# Nanobody substitutions against a gamma-glutamylcyclotransferase

The surface this nanobody covered, on a gamma-glutamylcyclotransferase from Gammaproteobacteria, had two parts. Helices presented a largely hydrophobic patch, while loops presented tyrosines and several glutamates. All structures and binding effects described here were predicted by computation, and none was measured experimentally.

Target sequence: MRANVMENSYLFVYGTLRPRSGHEMSCWLAEKSHYIGAATLKGQLYQVSYYPALVAGNEWVLGDVYACPSDVWPHLDIFEEAVGLEPEYERHLTPILLATGQWLSAWVYWYQQPTTSLKPVVGGDWLTFVNVT

Starting nanobody: QVQLVESGGGLVQAGGSLRLSCAASGFEVFMLRVAWFRRAPGKEREFVAYIDKGGVTTEYTDSVKGRFTISRDHAKNTVSLQMNSLRPEDTAVYYCAKVTVRNPSNGDYWGQGTRVTVSA

Predicted starting complex, target first:
Amino acid sequence: MRANVMENSYLFVYGTLRPRSGHEMSCWLAEKSHYIGAATLKGQLYQVSYYPALVAGNEWVLGDVYACPSDVWPHLDIFEEAVGLEPEYERHLTPILLATGQWLSAWVYWYQQPTTSLKPVVGGDWLTFVNVT
Amino acid sequence: QVQLVESGGGLVQAGGSLRLSCAASGFEVFMLRVAWFRRAPGKEREFVAYIDKGGVTTEYTDSVKGRFTISRDHAKNTVSLQMNSLRPEDTAVYYCAKVTVRNPSNGDYWGQGTRVTVSA
Repeated sequence: MRANVMENSYLFVYGTLRPRSGHEMSCWLAEKSHYIGAATLKGQLYQVSYYPALVAGNEWVLGDVYACPSDVWPHLDIFEEAVGLEPEYERHLTPILLATGQWLSAWVYWYQQPTTSLKPVVGGDWLTFVNVT
Repeated sequence: QVQLVESGGGLVQAGGSLRLSCAASGFEVFMLRVAWFRRAPGKEREFVAYIDKGGVTTEYTDSVKGRFTISRDHAKNTVSLQMNSLRPEDTAVYYCAKVTVRNPSNGDYWGQGTRVTVSA
């Protein structure tokens, strides 16, 4: 019997984890994972501060997909504060549309705090929003 | 499994300086929201200083503003608290802890701390 190789799980990133975001965690993720490509999903982005929040909505949100080995997820969950009684984010499997036209299920960190006072990210593209000149 | 360990405490005269260090293992400190707290004898633990993940936002309790600076050292994987112009009322055991966005002034883990004594 050949040993089973643990498959990577997909991660969709839409904010500070995206390639070229300039944040340390983005570099760490790129070193630990395999980049798949650009993608979109249905939702709504808001600006929390230097980082965004994603909640349910009907807008296209632009992001990127990584294939992540199993040992990456505890670090992501700590970084996203996705554990404990009142998490900042929760991850859920979500249909995403690759730029190639292929659909797949990817883990996505969904914001769990109120957004009523937050500024919407018009256009659904965090990197464009923060770099607009 | 985030473990944070304090060091750098000691005895110093009023007006002096100390640098405290908070070392992480298991995780990079840039992944964490970290705060310093202190407990003087017979008093409740109080918030001192905070640094957000990514190092973008810092906060301080009013009594230490302008005297204390929280920062990160990437090479050592530590969060530091530089304490200048120390006063006898800064005497306490100092703790660092991981905090959350919901409760940035209350930590999840408490170590032994590092003792700071400021003599007149």

Numbering is sequential along each chain. At the start, binder F27, F30 and M31 in CDR1 covered the target's helical residues E24, M25, W28, H75, I78 and F79. Binder R33 paired with target E81 and E88, CDR2 met target Y50 and F79, and CDR3 reached target E81, E86, E88 and Q113. Each candidate was compared with its parent, the best design up to that point.

## Candidate 1: T100V, R102G

With T to V at position 100 and R to G at position 102, predicted affinity was much lower. V100 sat more snugly against target E81, but glycine gave up arginine's salt bridge to target E86 and hydrogen bond to Q113. That CDR3 loss probably outweighed the added packing.

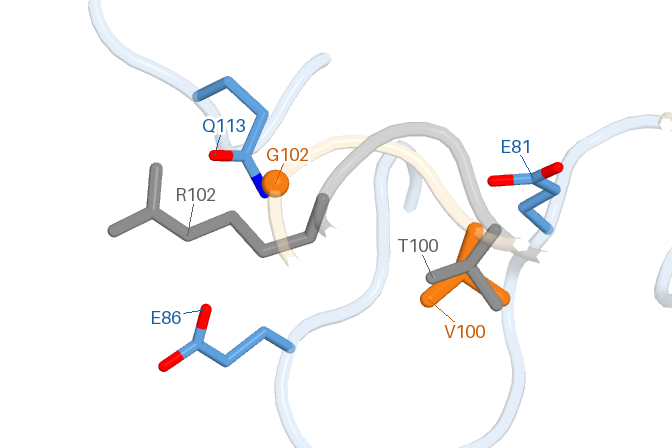
R102G and T100V near target E81, E86 and Q113, with old side chains gray, new ones orange and target residues blue. Throughout, dashed lines are the polar contacts of just the one model drawn; the text follows the consensus of the predictions, so the two can differ.

## Candidate 2: K53Q, R102N

The calculation favored K to Q at position 53 with R to N at position 102. In CDR2, Q53 kept lysine's packing and hydrogen bond to target F79 but lost its links to Y50 and E88. Binder D52 also lost its bond to Y50. N102 bonded to the target E86 backbone, replacing arginine's salt bridge and Q113 bond. These contacts did not explain the gain. This candidate became the parent.

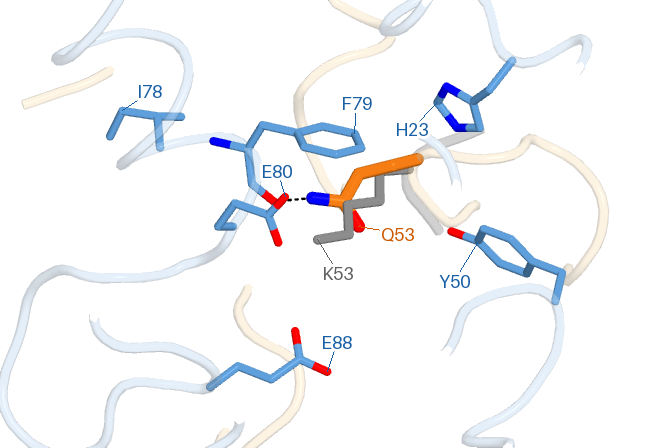
K53Q beside target Y50, F79 and E88.

## Candidate 3: Q53R, N102R, N103R

Q to R at position 53, together with N to R at positions 102 and 103, was predicted to impair binding. R53 added a salt bridge to target E88 and a backbone bond to Y50. R102 exchanged target E86 for Q113, and position 103 still had no lasting partner. Extra polar contacts may not have repaid the cost of stripping water from charged groups.

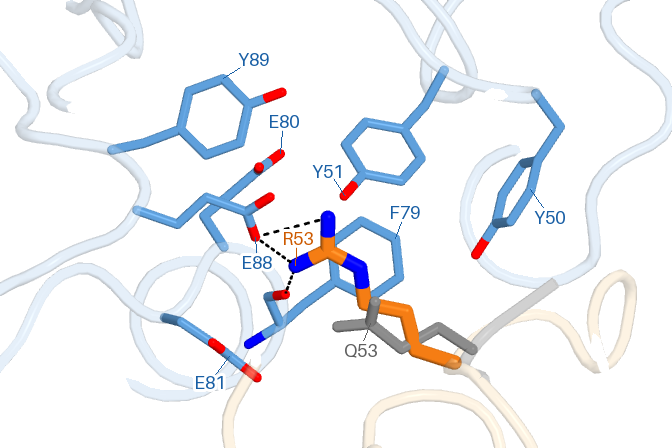
Q53R among target Y50, F79 and E88.

## Candidate 4: F30L, T57Y, K98R

Predicted affinity fell sharply with F to L at position 30, T to Y at position 57 and K to R at position 98. Leucine retained target E24 and M25 but no longer reached W28, suggesting that the larger aromatic ring mattered. R98 also loosened the contact with target I78, while position 57 stayed off the interface.

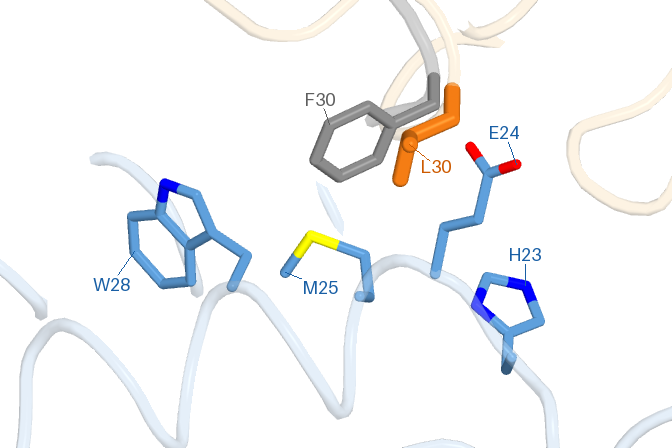
F30L against target E24, M25 and W28.

## Candidate 5: F30M, L32Y, N102I

F to M at position 30, L to Y at position 32 and N to I at position 102 were strongly disfavored by the calculation. No reliable binding arrangement emerged, so the new contacts were unknown. The substitutions removed the ring lying against target W28, enlarged a residue that had grazed I78, and replaced the polar partner of the E86 backbone.

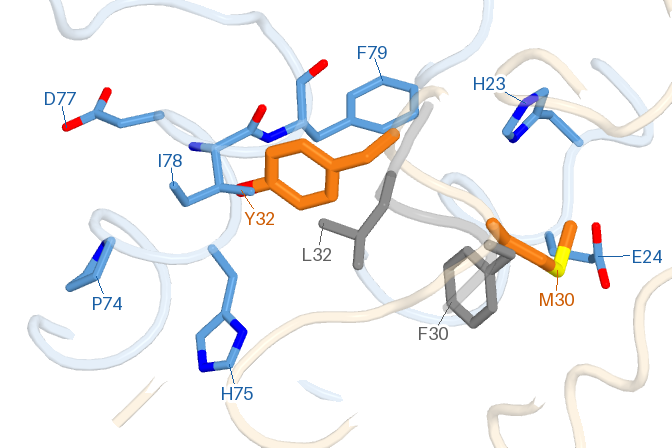
F30M and L32Y, laid onto the parent's pose, near target E24, H75 and I78.

## Candidate 6: G55L, N102R

Predicted affinity was higher with G to L at position 55 and N to R at position 102. Neither residue at 55 held a persistent contact, and R102 left the target E86 backbone for Q113. Binder R33 and D52 gained hydrogen bonds to target Y50, while R33 released Y51 and E88. Leucine may have acted indirectly through the shape of CDR2. Both substitutions passed into the new parent.

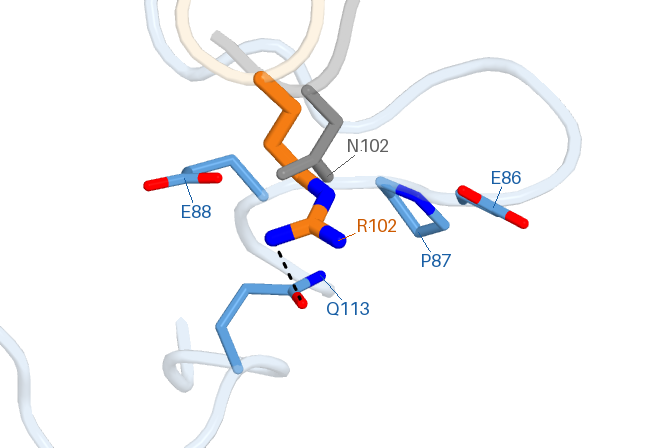
N102R near target E86 and Q113.

## Candidate 7: G26S, R33H, G54T

The combination of G to S at position 26, R to H at position 33 and G to T at position 54 was predicted to impair binding severely. Histidine, shorter and usually neutral, lost arginine's salt bridge to target E81 and hydrogen bond to Y50, a likely cause. Binder D52 also let go of Y50. Positions 26 and 54 only skimmed the target before and after.

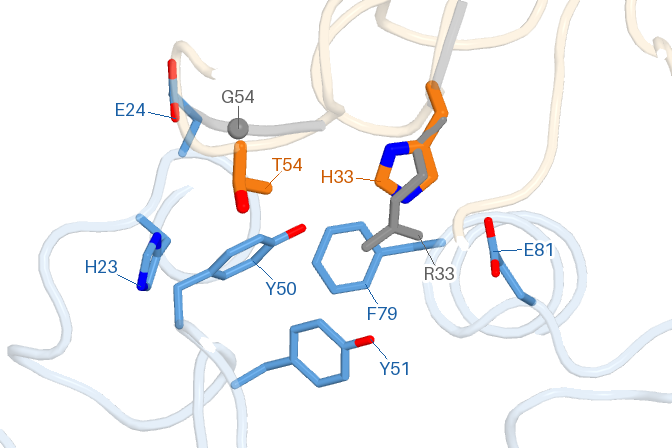
R33H and G54T with target H23, Y50 and E81.

## Candidate 8: Q53Y, K98I

Q to Y at position 53 plus K to I at position 98 gave far lower predicted affinity. The complex could not be modelled with confidence. Q53 had fitted against target F79, whereas K98 had only brushed I78, so crowding by tyrosine was a plausible but unproven explanation.

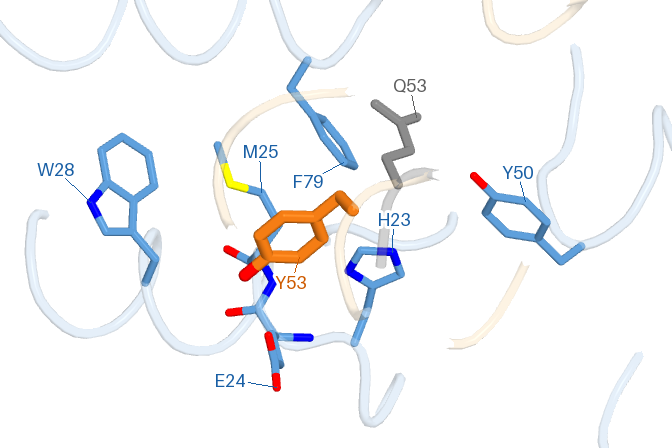
Q53Y near target M25, Y50 and F79.

## Candidate 9: R33N, T100E, R102K

The calculation heavily disfavored R to N at position 33, T to E at position 100 and R to K at position 102. N33 offered target E81 a hydrogen bond in place of a salt bridge, and E100 set a negative charge against that same glutamate. Repulsion may thus have replaced attraction. K102 shifted from target Q113 to E86, and binder positions 33 and 52 lost their bonds to Y50.

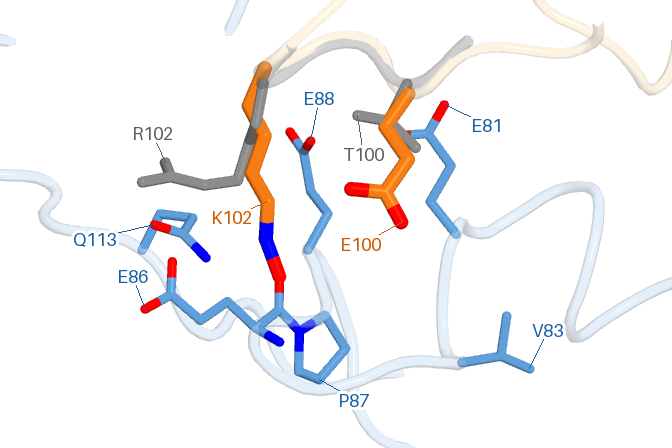
R102K and T100E beside target E81, E86 and Q113.

## Candidate 10: Q53R, L55G

After Q to R at position 53 and L to G at position 55, predicted affinity was much lower. R53 kept target F79 and gained a backbone bond to Y50, and both it and binder R33 formed salt bridges to E88. Position 55 remained without a stable partner. The contacts gave no clear reason for the drop, although glycine may have made the loop too flexible.

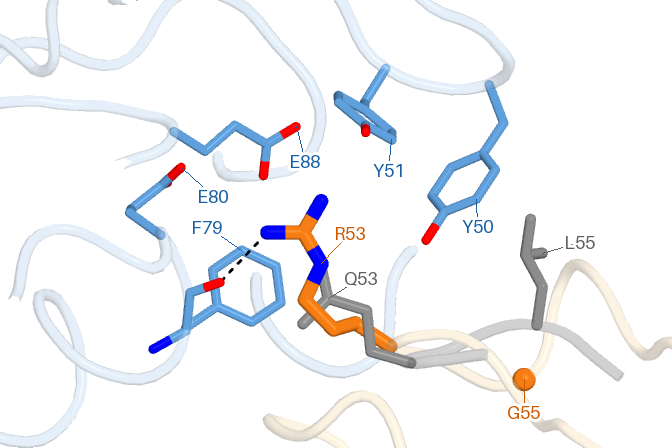
Q53R and L55G near target Y50, F79 and E88.

## Candidate 11: R33G, T100I

R to G at position 33 with T to I at position 100 was predicted to weaken binding greatly. The nanobody had no dependable placement on the target. Both original residues had rested against target E81, and glycine could not supply the salt bridge, again suggesting a need for R33.

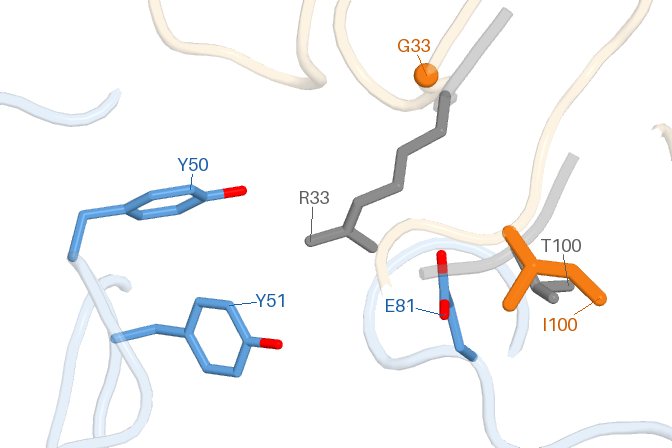
R33G and T100I with target Y50, Y51 and E81.

## Candidate 12: G54D, R102N, G107P

G to D at position 54, R to N at position 102 and G to P at position 107 were predicted to improve binding. Where glycine had grazed target H23 and E24, D54 lay against Y50 and made a backbone hydrogen bond to it. N102 traded the bond to target Q113 for bonds to the E86 and P87 backbone, while still touching Q113.

Binder R33 returned from target Y50 to Y51 and E88, and framework R72 paired with target E24. Position 107 stayed out of steady contact, though proline may have stiffened CDR3. All three substitutions were carried forward, their separate effects unresolved.

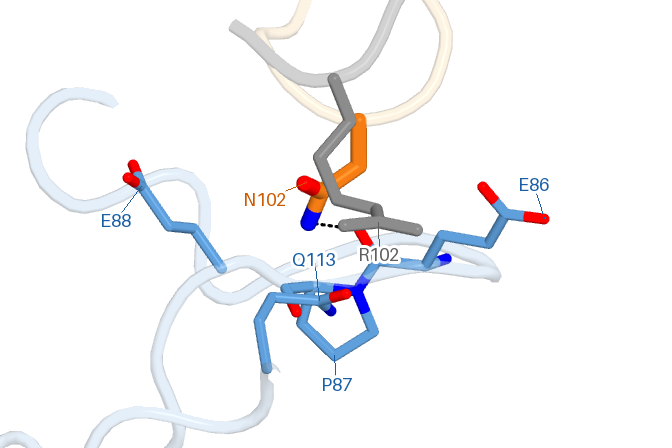
R102N alongside target E86, P87 and Q113.

## Candidate 13: Q53R, D54S

Lower predicted affinity followed Q to R at position 53 and D to S at position 54. Arginine merely reproduced glutamine's contacts with target F79. Serine lost the hold on target Y50, and the bridge from binder R72 to target E24 disappeared. Either loss could have contributed.

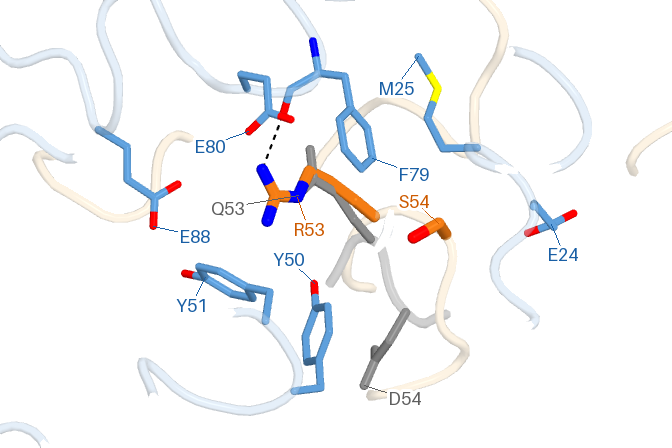
Q53R and D54S among target E24, Y50 and F79.

## Candidate 14: F30R, D54S, T100N

Together, F to R at position 30, D to S at position 54 and T to N at position 100 lowered predicted affinity steeply. R30 formed a salt bridge to target E24 but lost W28, while binder R72 lost its own bridge to E24. S54 touched target Y50 without the backbone bond, and N100 drew back from E81. A charge was apparently a poor exchange for aromatic packing.

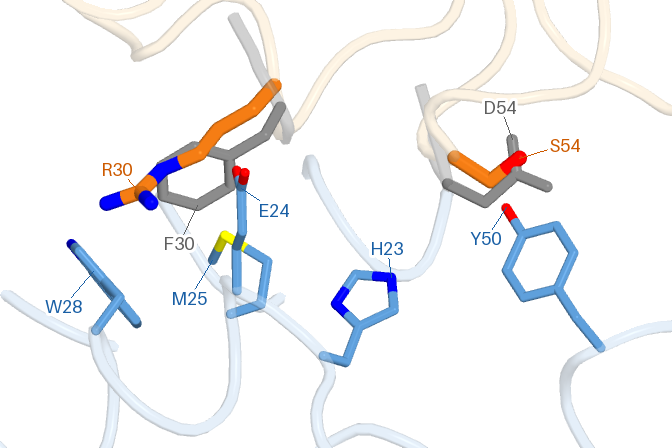
F30R and D54S near target E24, W28 and Y50.

## Candidate 15: M31E, D54G

The calculation disfavored M to E at position 31 with D to G at position 54. E31 gained a hydrogen bond to target H75 but lost methionine's contacts with W28 and F79, and G54 lost Y50. A carboxylate probably suited this hydrophobic patch poorly.

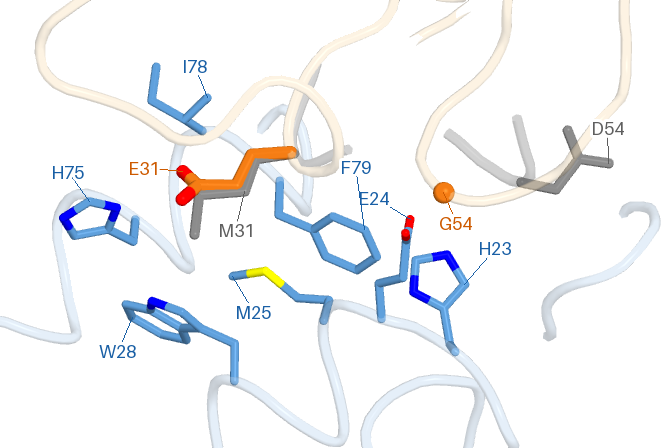
M31E and D54G beside target H23, W28, H75 and F79.

## Candidate 16: Q53R, N102R

Predicted affinity was lower with Q to R at position 53 and N to R at position 102. R53 added nothing to the contacts with target F79. R102 gained a salt bridge to target E86 and a bond to Q113, but surrendered the E86 and P87 backbone bonds. Binder D54 also lost its backbone bond to target Y50. Those backbone interactions may have been worth more than the charge pair.

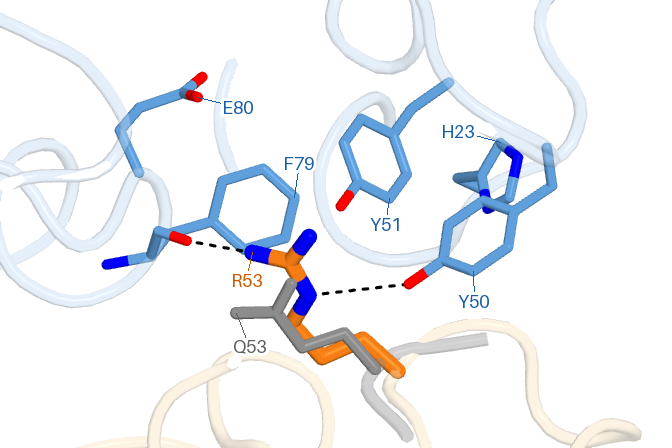
Q53R next to target Y50 and F79.

## The final design

Candidate 12 ranked best overall, with a confidently modelled interface and far higher predicted affinity than the start. It differed from the start in carrying Q53, D54, L55, N102 and P107.

Final nanobody: QVQLVESGGGLVQAGGSLRLSCAASGFEVFMLRVAWFRRAPGKEREFVAYIDQDLVTTEYTDSVKGRFTISRDHAKNTVSLQMNSLRPEDTAVYYCAKVTVNNPSNPDYWGQGTRVTVSA

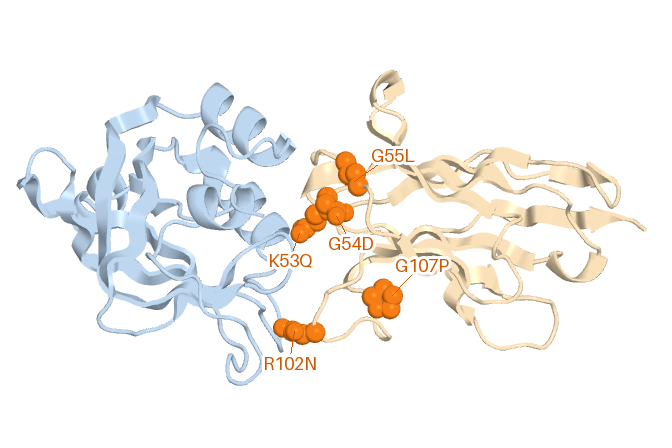
The final complex, with the target pale blue, the binder pale orange and side chains that differ from the start as orange spheres.

## What this target wants from a binder

Because substitutions came in groups, preferences at single positions remain inferences. Over the target's helices, the predictions favored hydrophobic CDR1 side chains: aromatic F30 against W28, and M31 against W28 and F79. Binder F27, never varied, covered target H75 and I78.

At the target's loops, they favored a long, positive R33 reaching E81, with small, neutral T100 alongside and V101 against E88. In CDR2, they favored neutral, polar Q53 at the target F79 backbone, with D52 and D54 at Y50. Binder position 102 appeared to suit a hydrogen-bonding side chain, with asparagine and arginine each present in favored candidates. L55 and P107 accompanied predicted gains without steady contacts of their own.

The predictions argued against smaller or charged residues at binder position 30, an acid at 31 or 100, any tested replacement of R33, tyrosine at 53 and glycine at 102. Despite the target's many glutamates, they also disfavored every candidate with arginine at 53, even when it added a salt bridge.